Binder substitutions against an Escherichia DUF2726 protein

The target is a DUF2726 domain-containing protein from Escherichia.

Target sequence: MTNRERFFFNLVYNEFHHEFFIFSQVRMVDIIIPIFDKNTQYNSYIKAFRSISQYHIDFLIVDKTNFSIVCAIELDDYSHDLPDRIKRDNKINRIFKFTGITLLRSRKTTELLNKVRYYIRYYDVK

Starting minibinder sequence: QKEKEKVKAKFKKAQAKYKEQAKKAKEKYKKMKESGGDEDEEEEEAAFKLAVPGPLFRNILSLV

Structure prediction before any mutation:
């Protein structure tokens, strides 16, 4: 975890740890897996699994009361301007959208913290 | 010991929610496949569902 990510983790932890579990460096495959049956559709399953098996998510917020995933969080850096990284980021964004998990991302720590704050307020109202 | 039992009960309840969300994701994928057929990258990205997060749950249990 980078120093930027550690700093951001501490900001989120200090504000939210009473009500939420906050995980860092979460393997994407720990929360998102292929829809295929591993036993009867193995080739499709393993192809889809391998397409995301190397990905990590910077942070994951989980509600302490009901253990629901509230949101995933990505603190981006300048490498996300590279064409291959843009394609990868769009893929990840669409996968999260299809699964229904909210993914919050920004290159600016203050902006991202505000996105987390606003989203959690909406979540609490629900 | 009492706290661990509370955490396990909450997780069992949450597992039902995760399974329901996974069922919806599978239904969404089926609808997309029926309407669009074998479309490119969009179909591949729709082929995912929410997992029951066992490793995260075990991490939580170790803290209780």
């Amino acid at each position: 975890m980078t120093n930027r990510e550690r700093f951001f983790f501490n900001l989120v932890y200090n504000e939210f740890h009473h009500e939420f579990f906050i995980f860092s460096q979460v393997r994407m495959v720990d929360i998102i897996i292929p829809i295929f049956d591993k036993n009867t559709q193995y080739n499709s399953y393993i192809k889809a699994f391998r397409s995301i098996s190397q990905y990590h998510i910077d942070f994951l917020i989980v509600d302490k009361t009901n253990f629901s995933i509230v949101c995933a969080i990505e603190l981006d850096d300048y490498s996300h301007d590279l064409p291959d990284r843009i394609k990868r980021d769009n893929k990840i964004n669409r996968i999260f959208k299809f699964t229904g998990i909210t993914l919050l991302r920004s290159r600016k720590t203050t902006e991202l913290l505000n996105k987390v704050r606003y989203y959690i307020r909406y979540y609490d109202v629900k | 010991q009492k706290e661990k039992e509370k955490v396990k009960a909450k997780f069992k309840k949450a597992q039902a929610k995760y399974k329901e969300q996974a069922k919806k994701a599978k239904e969404k994928y089926k609808k997309m496949k029926e309407s669009g057929g074998d479309e490119d990258e969009e179909e591949e990205e729709a082929a995912f569902k929410l997992a029951v997060p066992g490793p995260l749950f075990r991490n939580i249990l170790s803290l209780v």

The target-binder complexes described here are modeled, and every binding outcome is a prediction drawn from them rather than a measurement.

The first variant makes binder substitutions E44->D and L56->F. E44 grazes target K47, and L56, in helix 3, rests against target F23. Compared with the reference, meaning the best design so far and here the starting one, the pair is predicted to weaken binding. No reliable complex emerges, and neither change can be singled out. Substitutions carry forward only when they improve on the reference.

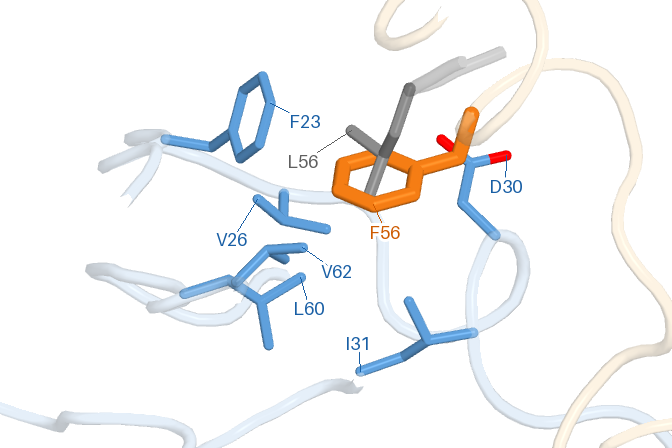
L56->F near target F23, V26 and D30, with the old side chain gray, the new one orange and target residues blue. In every panel, a dashed line is a polar contact in that particular model; only those that persist from model to model count as bonds in the text.

In helix 2, E42->M comes with E45->L. E42 has no steady partner, while E45 lies against target K91, R94 and I95 and forms a salt bridge with R94. The variant is predicted to be harmless. L45 retains only a contact with R94, but binder E43 gains a salt bridge to target K47 and binder L63 reaches target F21, which may offset the loss.

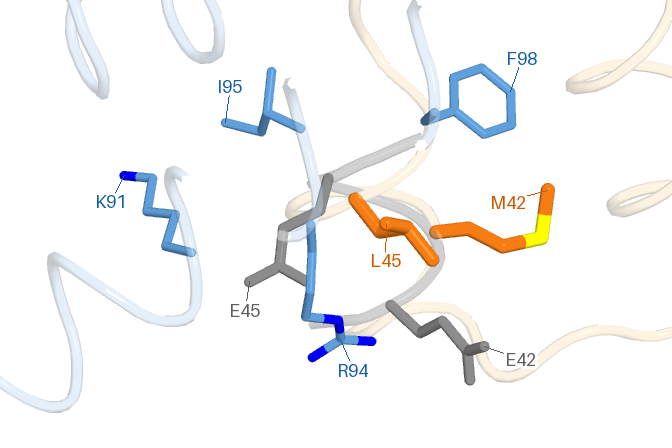
E45->L and E42->M with target K91, R94, I95 and F98.

M32->F changes a helix 1 residue that brushes target F98, and L50->Y changes a strand residue resting on target I101. Together they are predicted to be harmful. The binder's placement becomes uncertain; either new ring could crowd the interface.

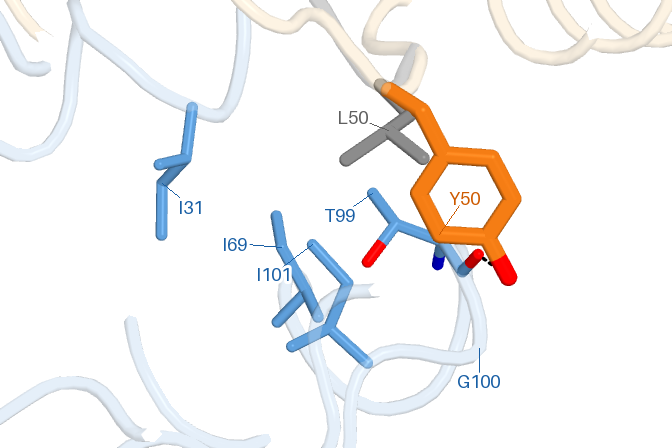
L50->Y among target I31, I69, T99 and I101.

K17->E and Y18->L alter neighbors in helix 1. K17 lightly touches target S68, while Y18 leans on target I69 and hydrogen bonds to the backbone of F67 and I69. Binding is predicted to weaken. Without a dependable model, the charge reversal and the loss of the tyrosine hydroxyl both remain possible causes.

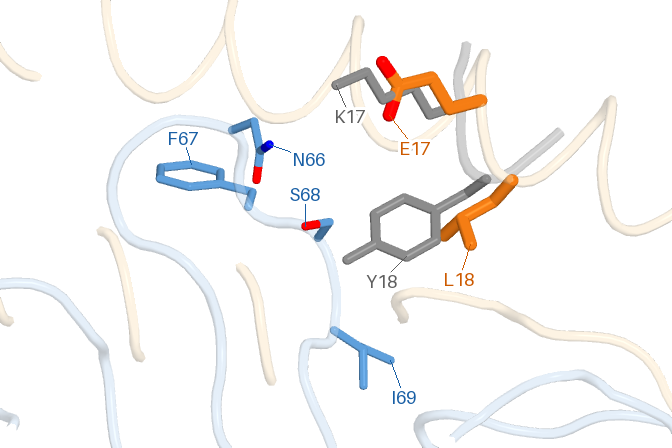
Y18->L and K17->E beside target N66, F67, S68 and I69.

Y29->W enlarges a helix 1 ring that sits against target I35 and F36. The substitution is predicted to be harmless and is not kept. Tryptophan meets the same residues, so its extra surface apparently adds little.

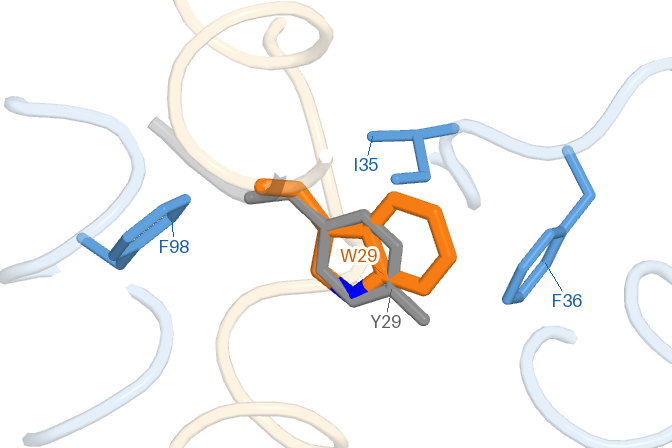
Y29->W with target I35, F36 and F98.

L50->F, made alone, replaces the leucine on target I101 with an aromatic side chain. This is predicted to be harmful. The complex cannot be modeled with confidence, but since phenylalanine is also hydrophobic, size or shape is the likelier problem.

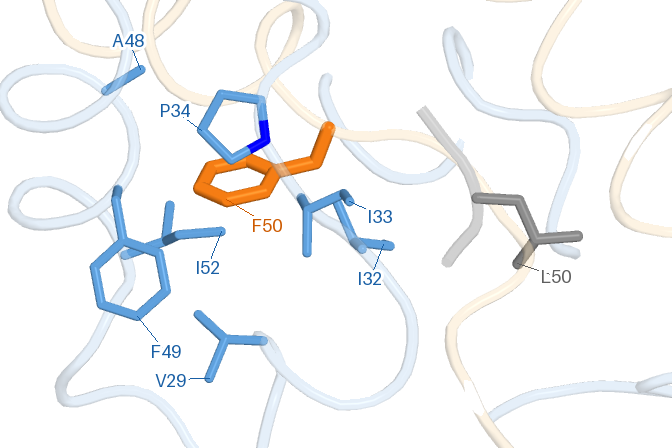
L50->F, laid onto the earlier design's pose, with target V29, I32, I33, P34 and I52.

The next variant pairs L50->R with L56->M, replacing the leucines that touch target I101 and F23, respectively. It is predicted to weaken binding and yields no trustworthy arrangement. A long, charged arginine probably suits the nonpolar surface at I101 poorly, though the methionine may contribute.

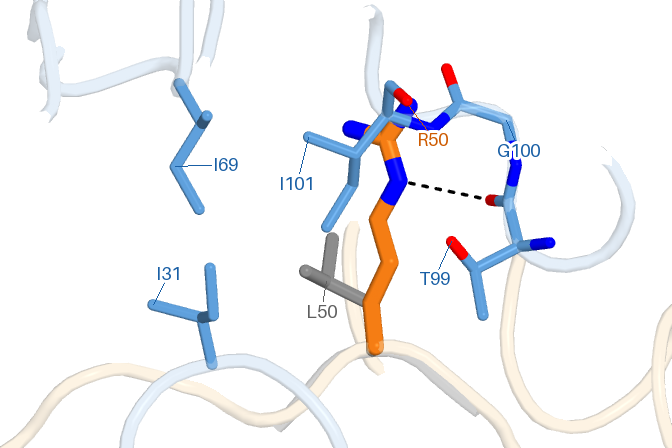
L50->R near target I31, I69, T99 and I101.

L50->P puts proline at the same strand position, where leucine contacts target I101. The substitution is predicted to be helpful, and this variant becomes the reference. P50 touches target T99 as well as I101, while binder Y29 gains target F98 and binder K49 gains target P34. The compact ring plausibly fits where larger side chains do not, and it may also steady the backbone.

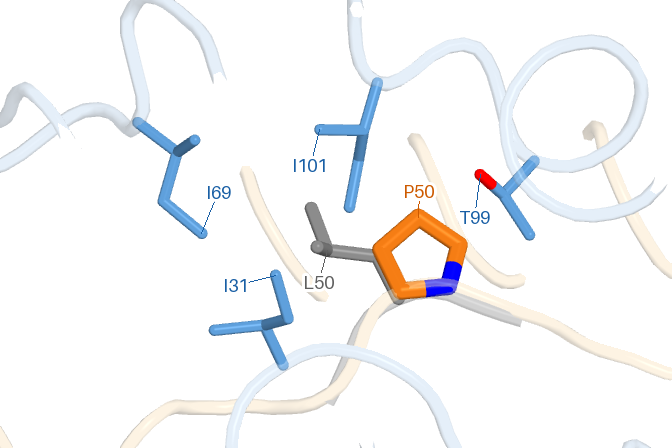
L50->P with target I31, I69, T99 and I101.

In helix 3, F57->W replaces a ring that now only skims target F67. The prediction is weaker binding. Tryptophan makes no better contact there, and binder K17 loses its hydrogen bond to target S68, suggesting that the added bulk disturbs helix 1.

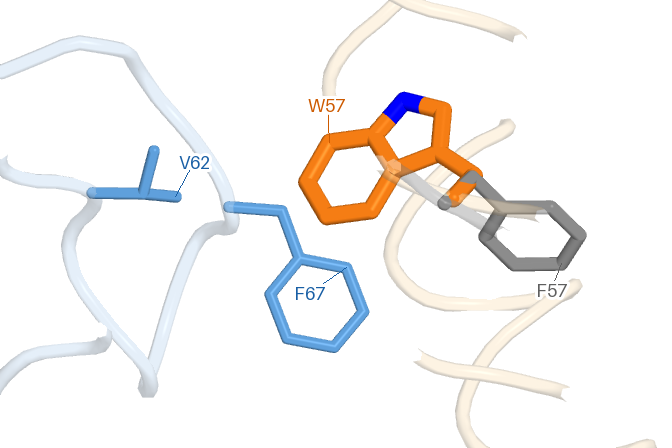
F57->W beside target V62 and F67.

E45->A and K49->R are tried together. E45 contacts target K91, R94 and I95, with a salt bridge to R94; K49 pairs its backbone with target I33 and lies across I33, P34 and I35. The combination is predicted to be harmless. A45 touches target R94, I95 and F98, and binder E41 takes over the salt bridge, perhaps compensating. R49 keeps the backbone pairing but loses P34.

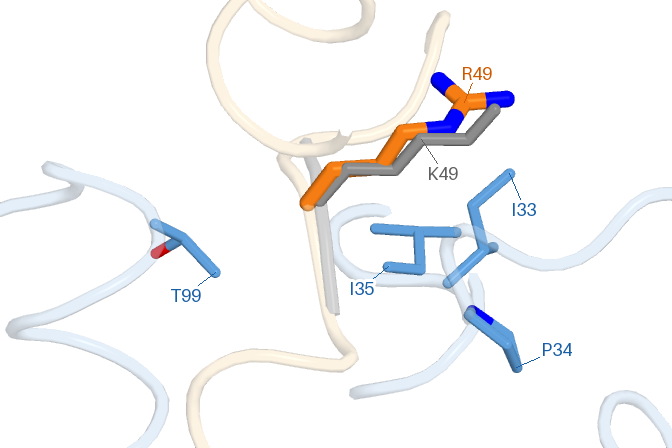
K49->R, from the paired variant, with target I33, P34, I35 and T99.

K49->R is then made alone, on the lysine spanning target I33 to I35. By itself it is predicted to be harmful. The contact with target P34 again disappears, as do hydrogen bonds from binder K17 and Y18 to target S68 and F67. Arginine seems to fit this nonpolar stretch less well, and E45->A probably offsets that cost in the preceding variant.

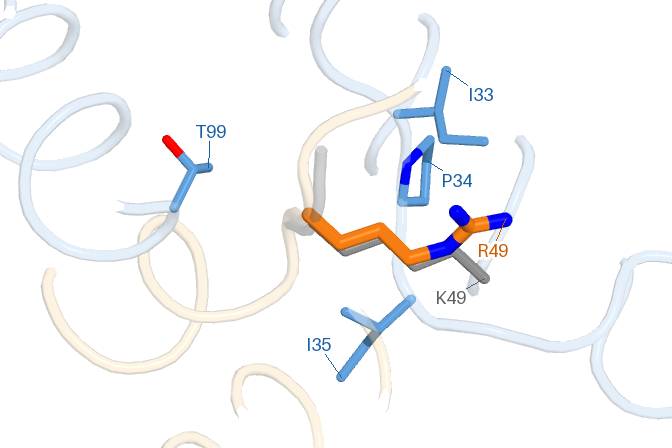
K49->R alone, with target I33, P34, I35 and T99.

A51->L enlarges a loop residue that touches target I31 and I33 and shares a backbone hydrogen bond with I31. It is predicted to weaken binding. Leucine preserves all of these interactions; elsewhere, binder Y29 leaves target F98 and binder L63 gains target F21. The contacts do not clearly explain the result.

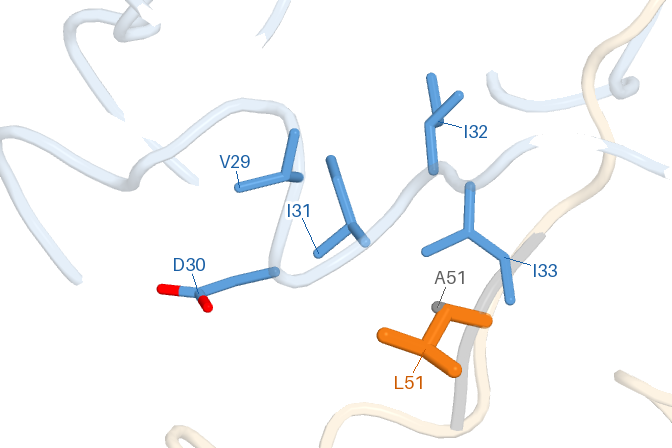
A51->L along target V29 to I33.

Y29->F removes the hydroxyl from a ring touching target I35 and F98, while P55->E replaces a helix 3 proline against target D30. The pair is predicted to be harmful, with no well-defined complex. Repulsion between glutamate and D30 is plausible, but the two effects cannot be separated.

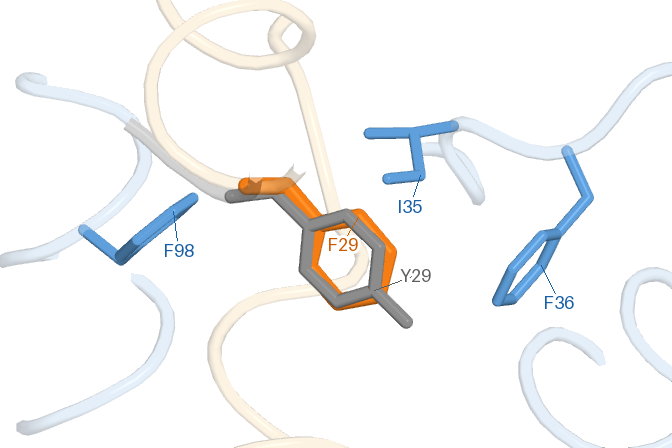
Y29->F near target I35, F36 and F98.

A46->S adds a hydroxyl to the helix 2 alanine facing target F98. Predicted binding is essentially unchanged. Serine, similarly small, keeps that contact, although binder K17 and Y29 lose theirs with target S68 and F98.

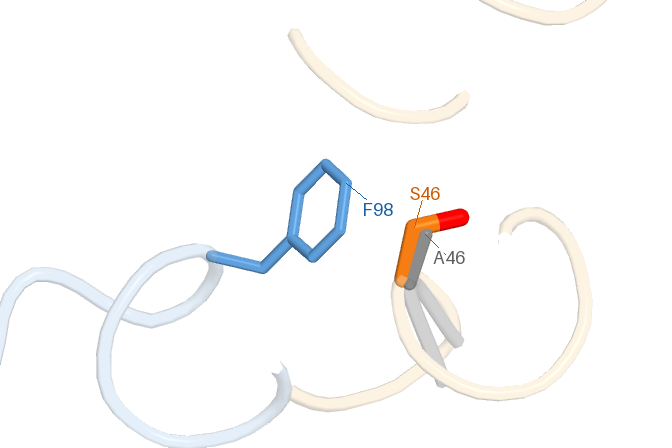
A46->S beside target F98.

V7->E is combined with E45->I. V7, in helix 1, rests on target F67, and E45 is the salt bridge partner of target R94, also touching K91 and I95. The variant is predicted to be very harmful, and its bound position is unresolved. Since position 45 accepts leucine and alanine in other pairs, a charge against F67 is the stronger suspect, though branched isoleucine could also strain helix 2.

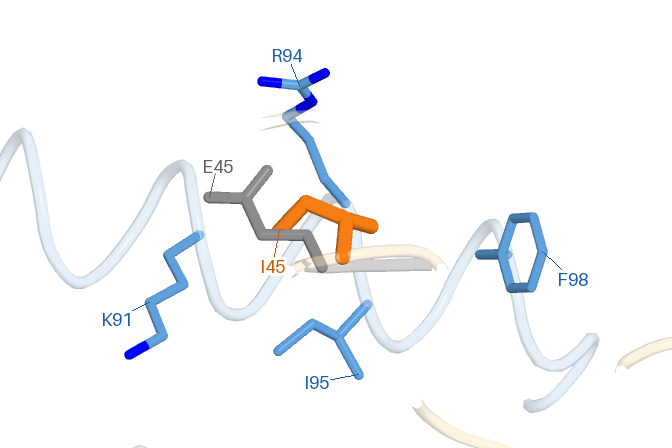
E45->I with target K91, R94, I95 and F98.

F11->R replaces another helix 1 contact with target F67, alongside K49->R at the lysine covering target I33 to I35. Binding is predicted to weaken sharply, and no credible complex remains. The drop exceeds that for K49->R alone, suggesting that F67 favors a nonpolar neighbor at binder position 11.

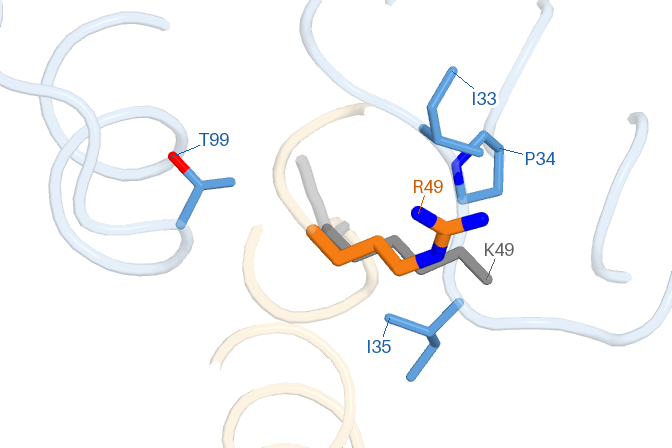
K49->R, from the variant with F11->R, near target I33, P34 and I35.

Y18->L returns, now with A46->V. Y18 touches target I69 and bonds to the backbone of F67 and I69, while A46 meets target F98. This pair is predicted to be harmless and leaves the reference in place. L18 has no steady contact, but V46 reaches target R94 as well as F98, and binder K10, A25 and L63 gain target T65, F98 and F21, respectively. These gains may balance the missing tyrosine.

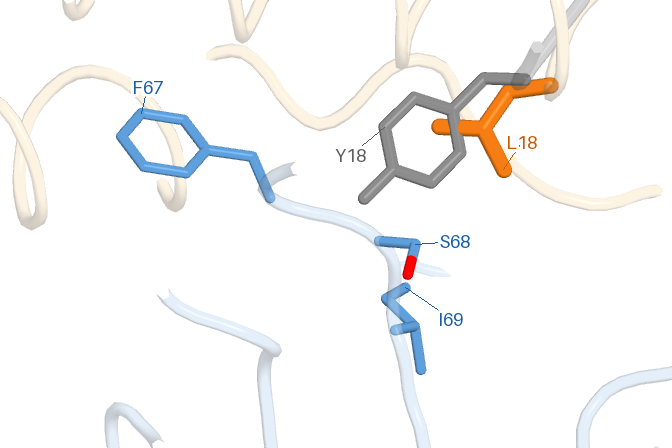
Y18->L beside target F67, S68 and I69.

K28->R accompanies P53->S. K28, in helix 1, lies against target F98 and hydrogen bonds to its backbone, while loop residue P53 only grazes target D30. The variant is predicted to strengthen binding and becomes the reference. R28 repeats the lysine's interactions, whereas S53 settles against D30 with hydrogen bonds, including one between backbones. Serine supplies an amide hydrogen and a hydroxyl that proline lacks, a plausible source of the gain, although neither substitution is tested alone.

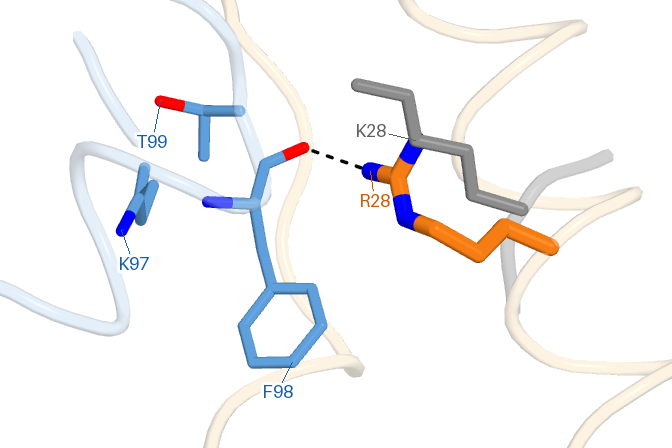
K28->R with target K97, F98 and T99.

K49->F and N59->R are made on this new reference. K49 still covers target I33, P34 and I35, and N59, in helix 3, makes marginal contact with target F23. The pair is predicted to be very helpful and is kept. F49 retains those contacts and the backbone bond to I33, while R59 lies against F23 and hydrogen bonds to the backbone of target S24. Binder E44 also gains a salt bridge to target K47. A ring may suit the nonpolar stretch better than lysine, and arginine reaches farther than asparagine, but their shares of the gain are unknown.

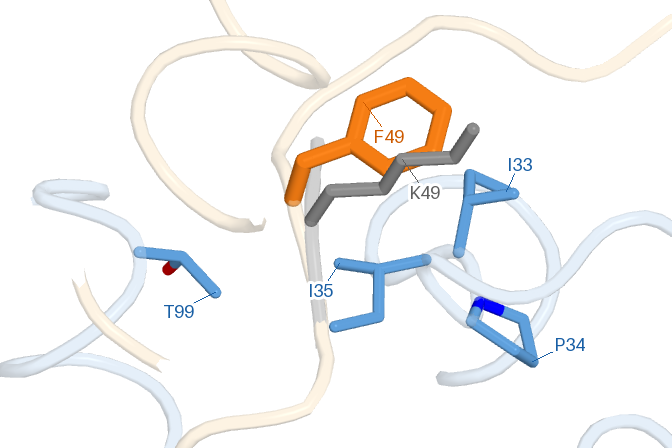
K49->F with target I33, P34, I35 and T99.

The best design overall carries K28->R, K49->F, L50->P, P53->S and N59->R, and is predicted to bind far more strongly than the starting one.

Final sequence: QKEKEKVKAKFKKAQAKYKEQAKKAKERYKKMKESGGDEDEEEEEAAFFPAVSGPLFRRILSLV

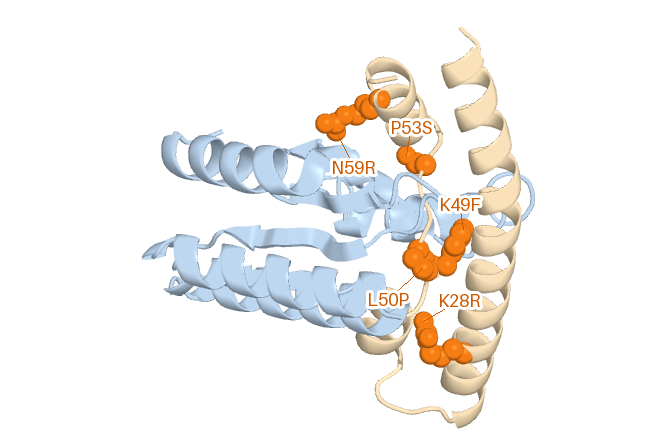
The final complex, with the target pale blue, the binder pale orange and the substituted side chains as orange spheres.

The predictions favor a binder whose residues 47, 49, 51 and 53 pair their backbones with target I35, I33, I31 and D30, with binder F48 nestled among target I32, I52 and I95. Along this segment they favor compact proline at 50 and small alanine at 51 and, on evidence from paired substitutions, phenylalanine at 49 and serine at 53. Around it, the favored design holds nonpolar V7, F11 and F57 against target F67, an aromatic residue at 29 against target I35 and F36, R28 and A46 against target F98, and L56, R59 and I60 against target F23. Binder positions 45 and 46 tolerate some variation. The changes to avoid are bulky side chains at 50 and 51, arginine at 49, tryptophan at 57 and, less certainly, charges at 7 and 11 or an acidic residue at 55 facing target D30.